# Editing an antibody Fv against a Zitchvirus helix-turn-helix DNA binding domain protein

Target sequence: MTDKPRLLRQGQAAEYIGVGISTIQRMIASGALPTVQLTPKGWPMIDRHDLDAYIEQRKQAKEIAG

Starting Fv, with VH and VL each numbered sequentially: VH: QVQLQQSGAELMKPGASVKISCKATGYSLTFDFVEWVKQRPGHGLEWIGEINAGFGLINYNEKFKGKATFTADTSSNTAYMQLSSLTSEDSAVYYCARFGDGKTDAFDYWGQGTSVTVSS VL: DIKMTQSPSSMYASLGERVTITCKASQDISNKLSWFQQKPGKSPKTLIYRASILFDGVPSRFSGSGSGQDYSLTISSLEYEDMGIYYCLQDQSLPPTFGSGTKLEIK

In silico complex, binder last:
Amino acid sequence: MTDKPRLLRQGQAAEYIGVGISTIQRMIASGALPTVQLTPKGWPMIDRHDLDAYIEQRKQAKEIAG
Amino acid sequence: QVQLQQSGAELMKPGASVKISCKATGYSLTFDFVEWVKQRPGHGLEWIGEINAGFGLINYNEKFKGKATFTADTSSNTAYMQLSSLTSEDSAVYYCARFGDGKTDAFDYWGQGTSVTVSS
Amino acid sequence: DIKMTQSPSSMYASLGERVTITCKASQDISNKLSWFQQKPGKSPKTLIYRASILFDGVPSRFSGSGSGQDYSLTISSLEYEDMGIYYCLQDQSLPPTFGSGTKLEIK
Repeated sequence: MTDKPRLLRQGQAAEYIGVGISTIQRMIASGALPTVQLTPKGWPMIDRHDLDAYIEQRKQAKEIAG
Repeated sequence: QVQLQQSGAELMKPGASVKISCKATGYSLTFDFVEWVKQRPGHGLEWIGEINAGFGLINYNEKFKGKATFTADTSSNTAYMQLSSLTSEDSAVYYCARFGDGKTDAFDYWGQGTSVTVSS
Repeated sequence: DIKMTQSPSSMYASLGERVTITCKASQDISNKLSWFQQKPGKSPKTLIYRASILFDGVPSRFSGSGSGQDYSLTISSLEYEDMGIYYCLQDQSLPPTFGSGTKLEIK
């Protein structure tokens, strides 16, 4: 884990947290997961730190409400 | 065997709120999205929104923000949709469905539907 | 929002006939298209997902094809139990959007 790249493509992000790519795409769409675009023509990437932070937040959550 | 079991029909008065349940069996709802869909005669099928209880992800169709609210109880493996400030326009059949993330990546299993009738 | 244009809106067909129903998306949906069957008084039933994959338990006379913006559902030989309303759905973009439906009746 510490030897993995910090910036991940969507498929790599999905693999990192053990979900399907549709979950990553929906996290981005909802605003729950920010993206990083290193160049104007580059693909949006996911900071692994943001994924880790999201998981830590979920560990403390007691109930899901809309 | 995956199954979605919805709560029974509701007769409601204008201005009231109703809460529809969708109990999943055969899988944990923490790993997949529960999709909510409205069907009215003459209006086809409309997506209301979705919830993934495991990741705390909720997406609403803009048309239904303020009307629908999603919750889930992971201990009972049940998702809920509450409709507020009911009007005759809310009279419909409401479905839940599973989005099988990392499986079908599609709406694959449907609940039997819950009829909500709002009296005039 | 991606608009799904489904045609025809209704049709009559004979037993054993080949039936084709189409959906056109307003933009490329990358095969993120499903087909559902709904019989009167029943919930939708998934037939096809990801444009061409037959859902478990669905008879092999059903097939899906297409790519990009243009998709089709085909019933190779119509049976009486196939009467109902058929819907397509795209889930490439939120919000997922349905076609308006095709009512299929046997004459």

All structures and binding effects here are computed estimates, untested by experiment.

## Step 1: VH V34→T and VL D91→T

For this variant, the interface is predicted to bind better, and it becomes the template. VH position 34 makes no steady target contact with either side chain. In CDR-L3, T91 grazes target S22, where D91 had no stable partner, and VH D101 gains packing and a hydrogen bond at S22. The benefit may therefore be indirect.

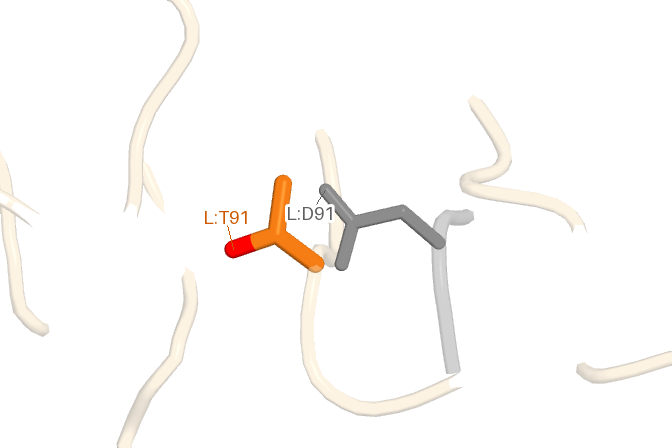
VL D91→T, with no target residue near enough to draw; close-ups show old side chains in gray, new ones in orange and target residues in blue. These views use one predicted model apiece and draw its polar contacts as dashes; only those that persist from model to model count as bonds in the text.

## Step 2: VH L57→Y and VL P96→V

The predicted effect on the binder's hold is a loosening, so the template stays. VH L57 in CDR-H2 packed against target M27, and VL P96 brushed target R26. The variant cannot be placed reliably. Tyrosine may be too bulky beside M27, or losing proline may relax CDR-L3.

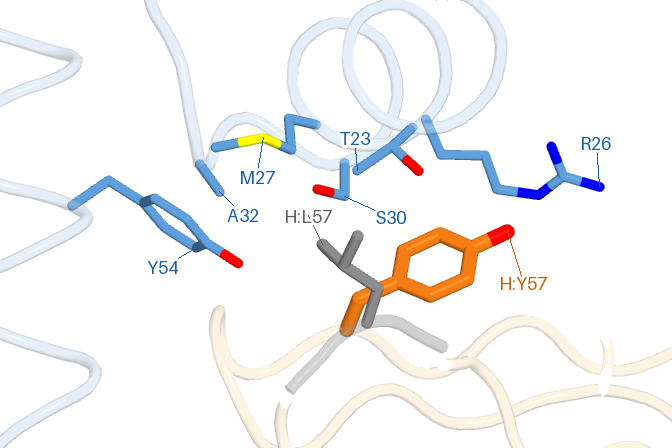
VH L57→Y near target R26, M27, S30 and Y54.

## Step 3: VH F33→L, VH F55→N and VL L94→G

Modeling suggests that these edits greatly loosen binding, and they are dropped. VH F33 in CDR-H1 lay against target T23 and R26, VH F55 against target V19, T23 and Y54, and VL L94 against R26. No dependable arrangement emerges, plausibly because every edit removes nonpolar surface.

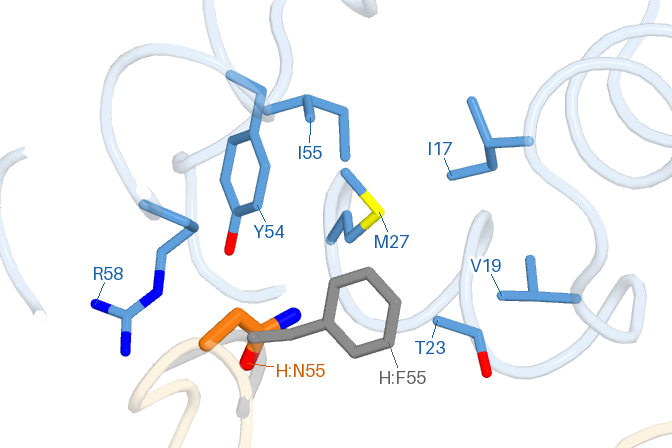
VH F55→N, overlaid on the template's pose, near target V19, T23 and Y54.

## Step 4: VH E50→R and G54→S

This variant is predicted to bind far worse and is discarded. VH E50 formed a salt bridge with target R26, while the VH G54 backbone hydrogen-bonded to target R58. The new binding geometry is uncertain, but replacing an attractive charge with a repulsive one beside R26 is a likely cause.

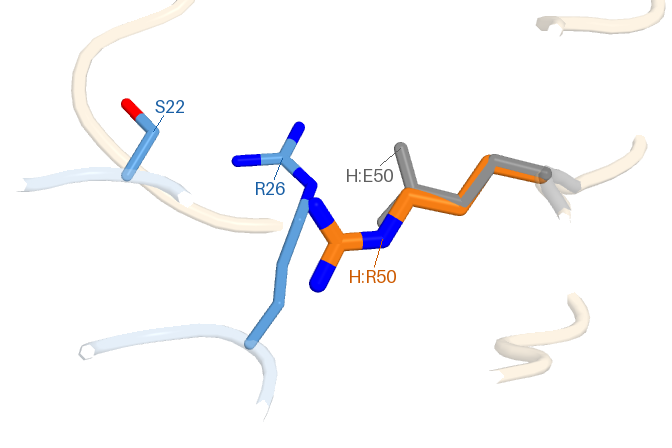
VH E50→R, overlaid on the template's pose, near target S22 and R26.

## Step 5: VH F31→Y and F33→L

The computed hold is looser, leaving the template unchanged. VH F31 had no consistent target contact, whereas F33 covered target T23 and R26. The variant finds no clear placement. Loss of the F33 ring is the natural suspect, although the edit is not tested alone.

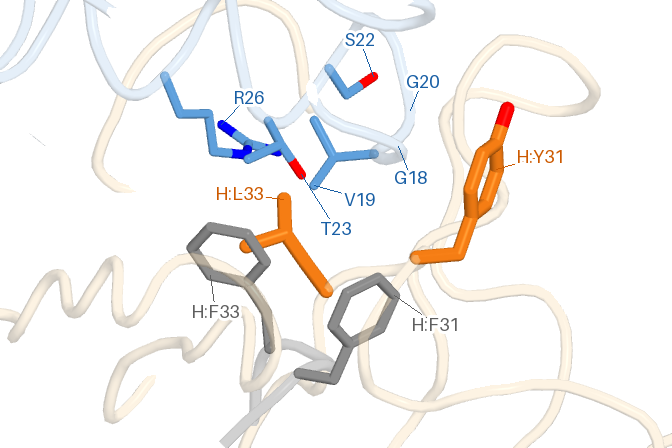
VH F31→Y and F33→L near target V19, T23 and R26.

## Step 6: VH F31→D and F55→L

The modeled complex suggests that this pair leaves binding about the same, and it is not adopted. VH position 31 still has no steady partner. VH L55 gives up the ring's packing on target V19, T23 and Y54 but keeps the backbone hydrogen bond to Y54, while VL K32 gains one to target S22. An aromatic residue seems dispensable at 55.

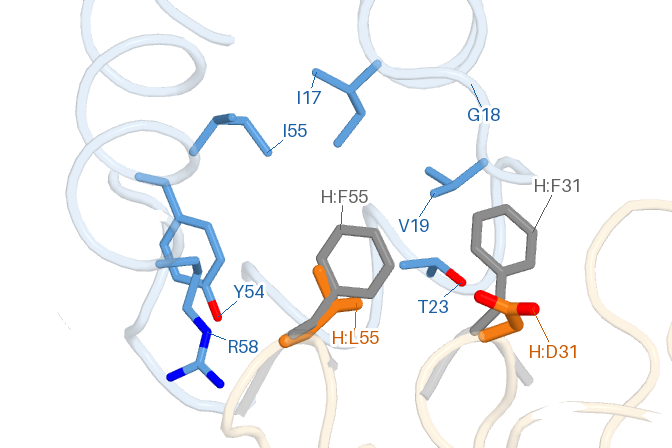
VH F31→D and F55→L near target V19, T23 and Y54.

## Step 7: VH E50→Y, VH N59→W, VH F99→W and VL T91→Y

This variant is expected to bind much like the template, which stays. VH Y50 packs on target R26 without the old salt bridge, but VH E35 forms one instead, perhaps compensating. In CDR-H3, W99 trades packing on target S22 and R26 for a hydrogen bond to S22. VH W59 and VL Y91 lose their predecessors' light contacts, and VL L94 leaves R26.

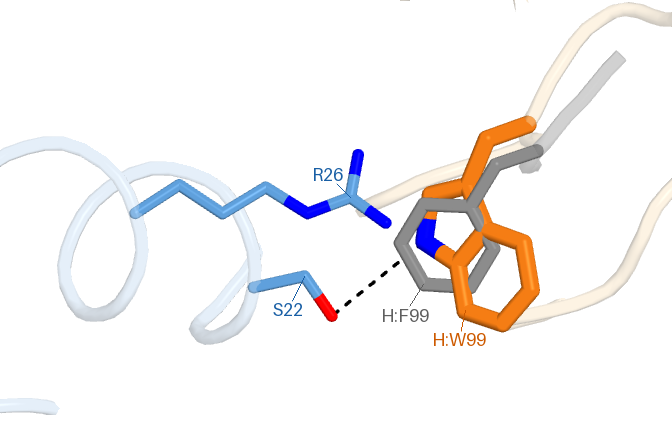
VH F99→W near target S22 and R26.

## Step 8: VH G102→L and VL K32→R

Here the predicted hold is tighter, and both edits enter the template. VH G102 only skimmed target G20, whereas leucine packs against the V19–G20 loop. In CDR-L1, K32 grazed target I21 and S22, whereas arginine hydrogen-bonds to target Q25. VH D105 gains a bond to S22 as VH D101 loses its S22 contacts and its bond to the target T23 backbone. Covering the nonpolar loop probably contributes.

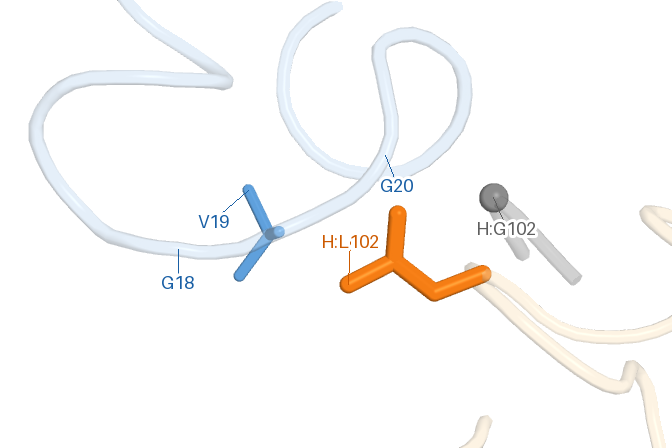
VH G102→L near target G18, V19 and G20.

## Step 9: VH A53→P, F55→L, L57→V and I58→L

The model suggests that these CDR-H2 edits tighten binding, and all are carried forward. VH L55 shifts its packing from target V19 and Y54 to target M27, keeps its backbone bond to Y54 and adds one to target R58. VH P53 retains a backbone bond to R58, V57 stays against M27, and L58 still grazes target S30. VH F31 loses packing on V19. Proline may steady the loop, but since F55→L brought no gain alongside F31→D, credit goes to the combination.

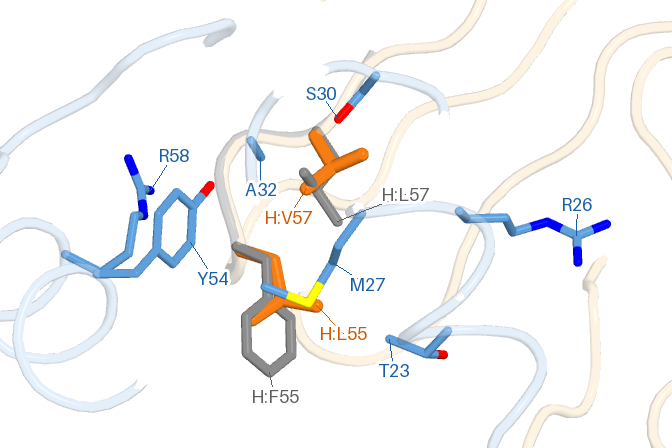
VH F55→L and L57→V near target M27, Y54 and R58.

## Step 10: VH F99→E and D101→I

Binding is predicted to be far worse for this pair, which is set aside. VH E99 gains a salt bridge to target R26 but loses the ring's packing there and on target S22. VH I101 packs on target V19 and T23, with only its backbone now bonding to target G20 and T23. VH L102 leaves G20, and VH T104 replaces D105 at S22. The new salt bridge may not repay the burial of a charge and the disturbance of CDR-H3.

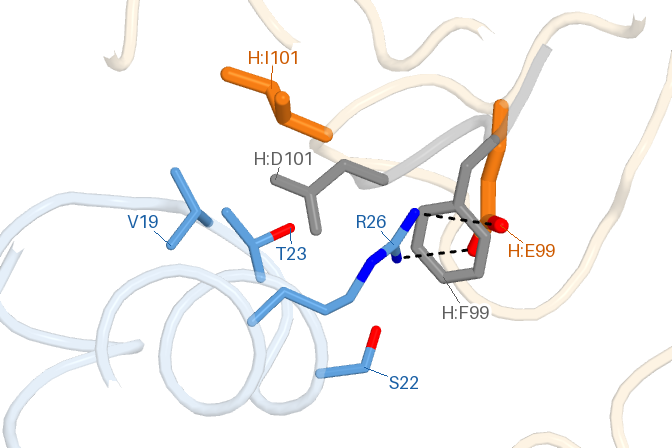
VH F99→E and D101→I, with the old binder overlaid on the new pose, near target V19, S22, T23 and R26.

## Step 11: VH E50→L, VH P53→N and VL L94→F

The computed hold is much looser, and the template stands. VH L50 touches target R26 but cannot pair with its charge, and VH N53 loses the backbone bond to target R58. VL F94 spreads from R26 onto target S22 and Q25. The binder shifts, separating VH L55 from target M27 and breaking VH N59's bonds to the target backbone. The extra aromatic contact apparently cannot offset these losses.

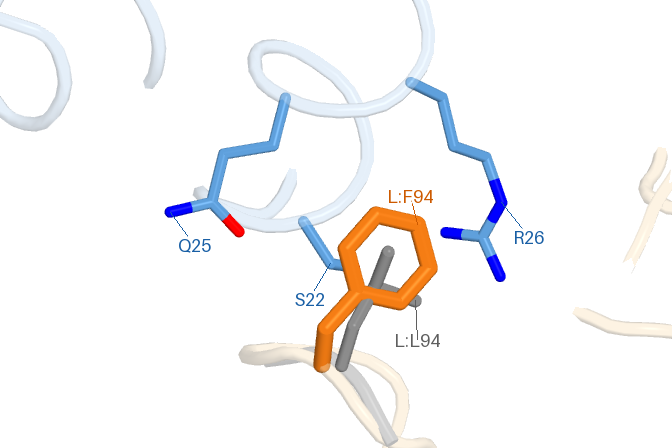
VL L94→F, with the old binder overlaid on the new pose, near target S22, Q25 and R26.

## Step 12: VH N52→H, VL R32→K and VL P96→E

The modeled complex points to tighter binding, and this variant becomes the template. VL E96 turns proline's glancing contact with target R26 into a salt bridge. VL K32 keeps the hydrogen bond to target Q25 but drops arginine's bond to target S22. VH H52 newly brushes target T23, and VH D101 stops packing on target G20. The added acid is a plausible contributor, since it reaches R26 without replacing an aromatic ring.

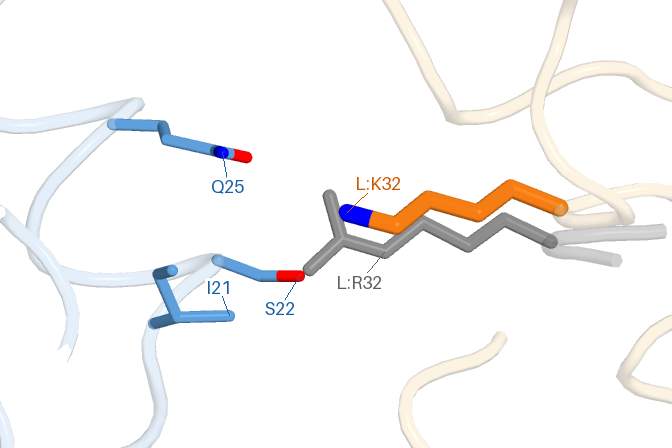
VL R32→K near target I21, S22 and Q25.

## Step 13: VH F33→L, L58→H and D101→N

This variant is predicted to bind far worse and is not kept. VH L33 holds target R26 but loses target T23, and VH F99 comes off R26. VH N101 preserves the hydrogen bonds to target G20 and T23 and adds packing on target V19, while VH H58 still grazes target S30. Despite new contacts elsewhere, including VH V57 on R26, thinner aromatic packing or the lost charge may explain the decline.

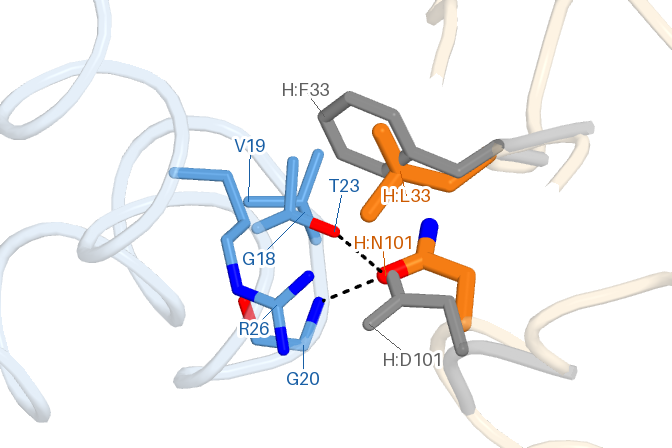
VH F33→L and D101→N near target V19, G20, T23 and R26.

## Step 14: VH P53→E, G54→F and L58→V

The expected hold is neither tighter nor looser, so the template remains. VH positions 53 and 54 keep their backbone bonds to target R58. E53 adds a salt bridge to target K62, F54 packs on R58 and K62, and VH V58 still brushes target S30. VL L94 loses its packing on target R26, which may cancel these peripheral gains.

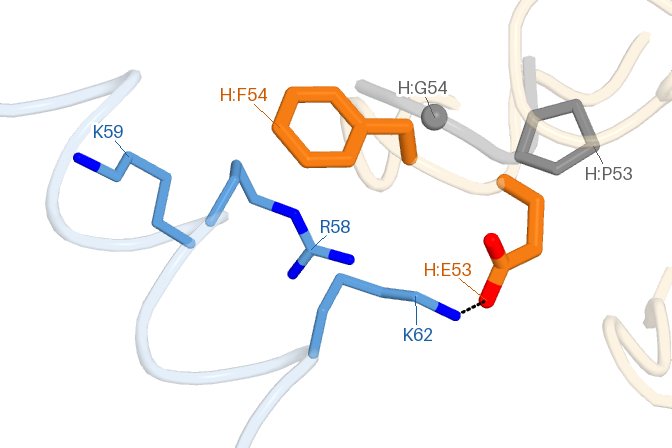
VH P53→E and G54→F near target R58, K59 and K62.

## Step 15: VH L55→I, G56→A and F99→R

Modeling indicates much looser binding, and the edits are rejected. VH R99 still packs on target R26 but brings a like charge close, and no longer packs on target S22. VH E35 and VL L94 lose their grip on R26, and VH L102 leaves target G20. VH I55 keeps its contacts with target M27 and Y54 but loses the bond to target R58, where VH A56 now packs. Repulsion at R26 is the likeliest explanation.

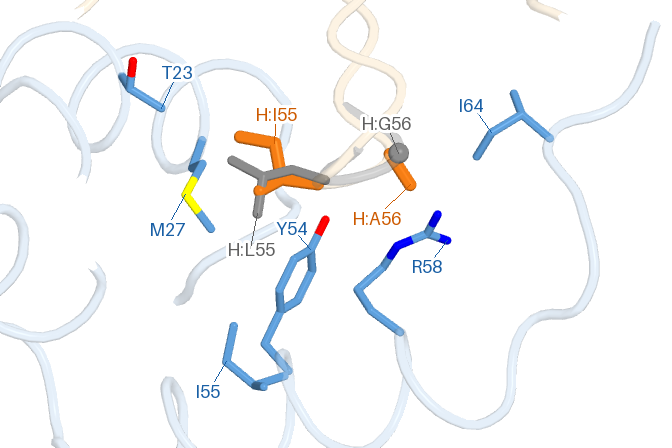
VH L55→I and G56→A near target M27, Y54 and R58.

## Step 16: VH L55→D and F99→D

For this pair, predicted binding is far worse, and the template is retained. VH L55 packed on target M27, and VH F99 on target S22 and R26. The variant has no trustworthy docking geometry. Short, charged aspartates probably cannot replace that packing and would be costly to bury.

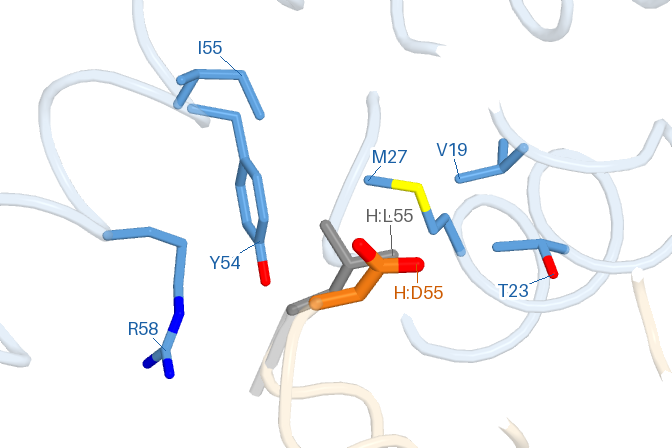
VH L55→D, overlaid on the template's pose, near target M27, Y54 and R58.

## The resulting design

The best design comes from step 12. It carries VH V34→T, N52→H, A53→P, F55→L, L57→V, I58→L and G102→L, with VL D91→T and P96→E. It is predicted to bind far better than the starting Fv, with moderate confidence in the modeled interface.

Final sequence: VH: QVQLQQSGAELMKPGASVKISCKATGYSLTFDFTEWVKQRPGHGLEWIGEIHPGLGVLNYNEKFKGKATFTADTSSNTAYMQLSSLTSEDSAVYYCARFGDLKTDAFDYWGQGTSVTVSS VL: DIKMTQSPSSMYASLGERVTITCKASQDISNKLSWFQQKPGKSPKTLIYRASILFDGVPSRFSGSGSGQDYSLTISSLEYEDMGIYYCLQTQSLPETFGSGTKLEIK

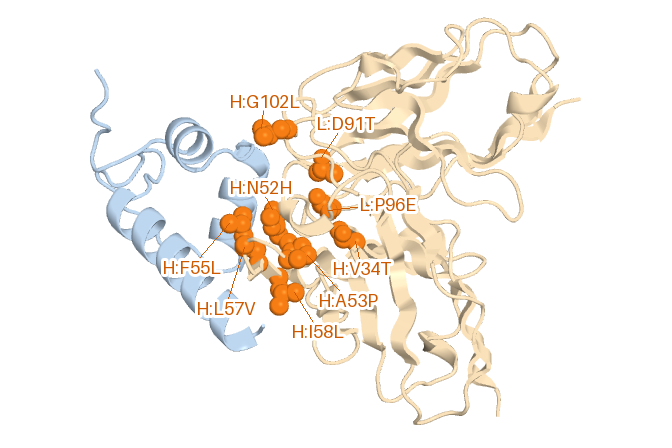
The final complex, with the target in pale blue, the binder in pale orange and side chains that differ from the start as orange spheres.

## What this target wants from a binder

The predictions favor an interface centered on helical target R26, with acids at VH 35, VH 50 and VL 96 to meet its charge. VH F33, VH F99 and VL L94 supply the surrounding nonpolar packing.

They also favor modest aliphatic side chains at VH 55 and 57 against target M27, and a CDR-H2 backbone that bonds to target Y54 and R58. VH L102 covers the target V19–G20 loop. Polar groups complete the site: VH D101 for target G20 and T23, VH D105 for S22, VH N59 for the R26 and S30 backbone, and lysine or arginine at VL 32 for Q25.

Because edits came in groups, individual preferences remain inferences. The predictions argue against arginine at VH 50 or 99, acids at VH 99, leucine at VH 33, small polar residues at VH 55, and replacing VH D101 or VL L94.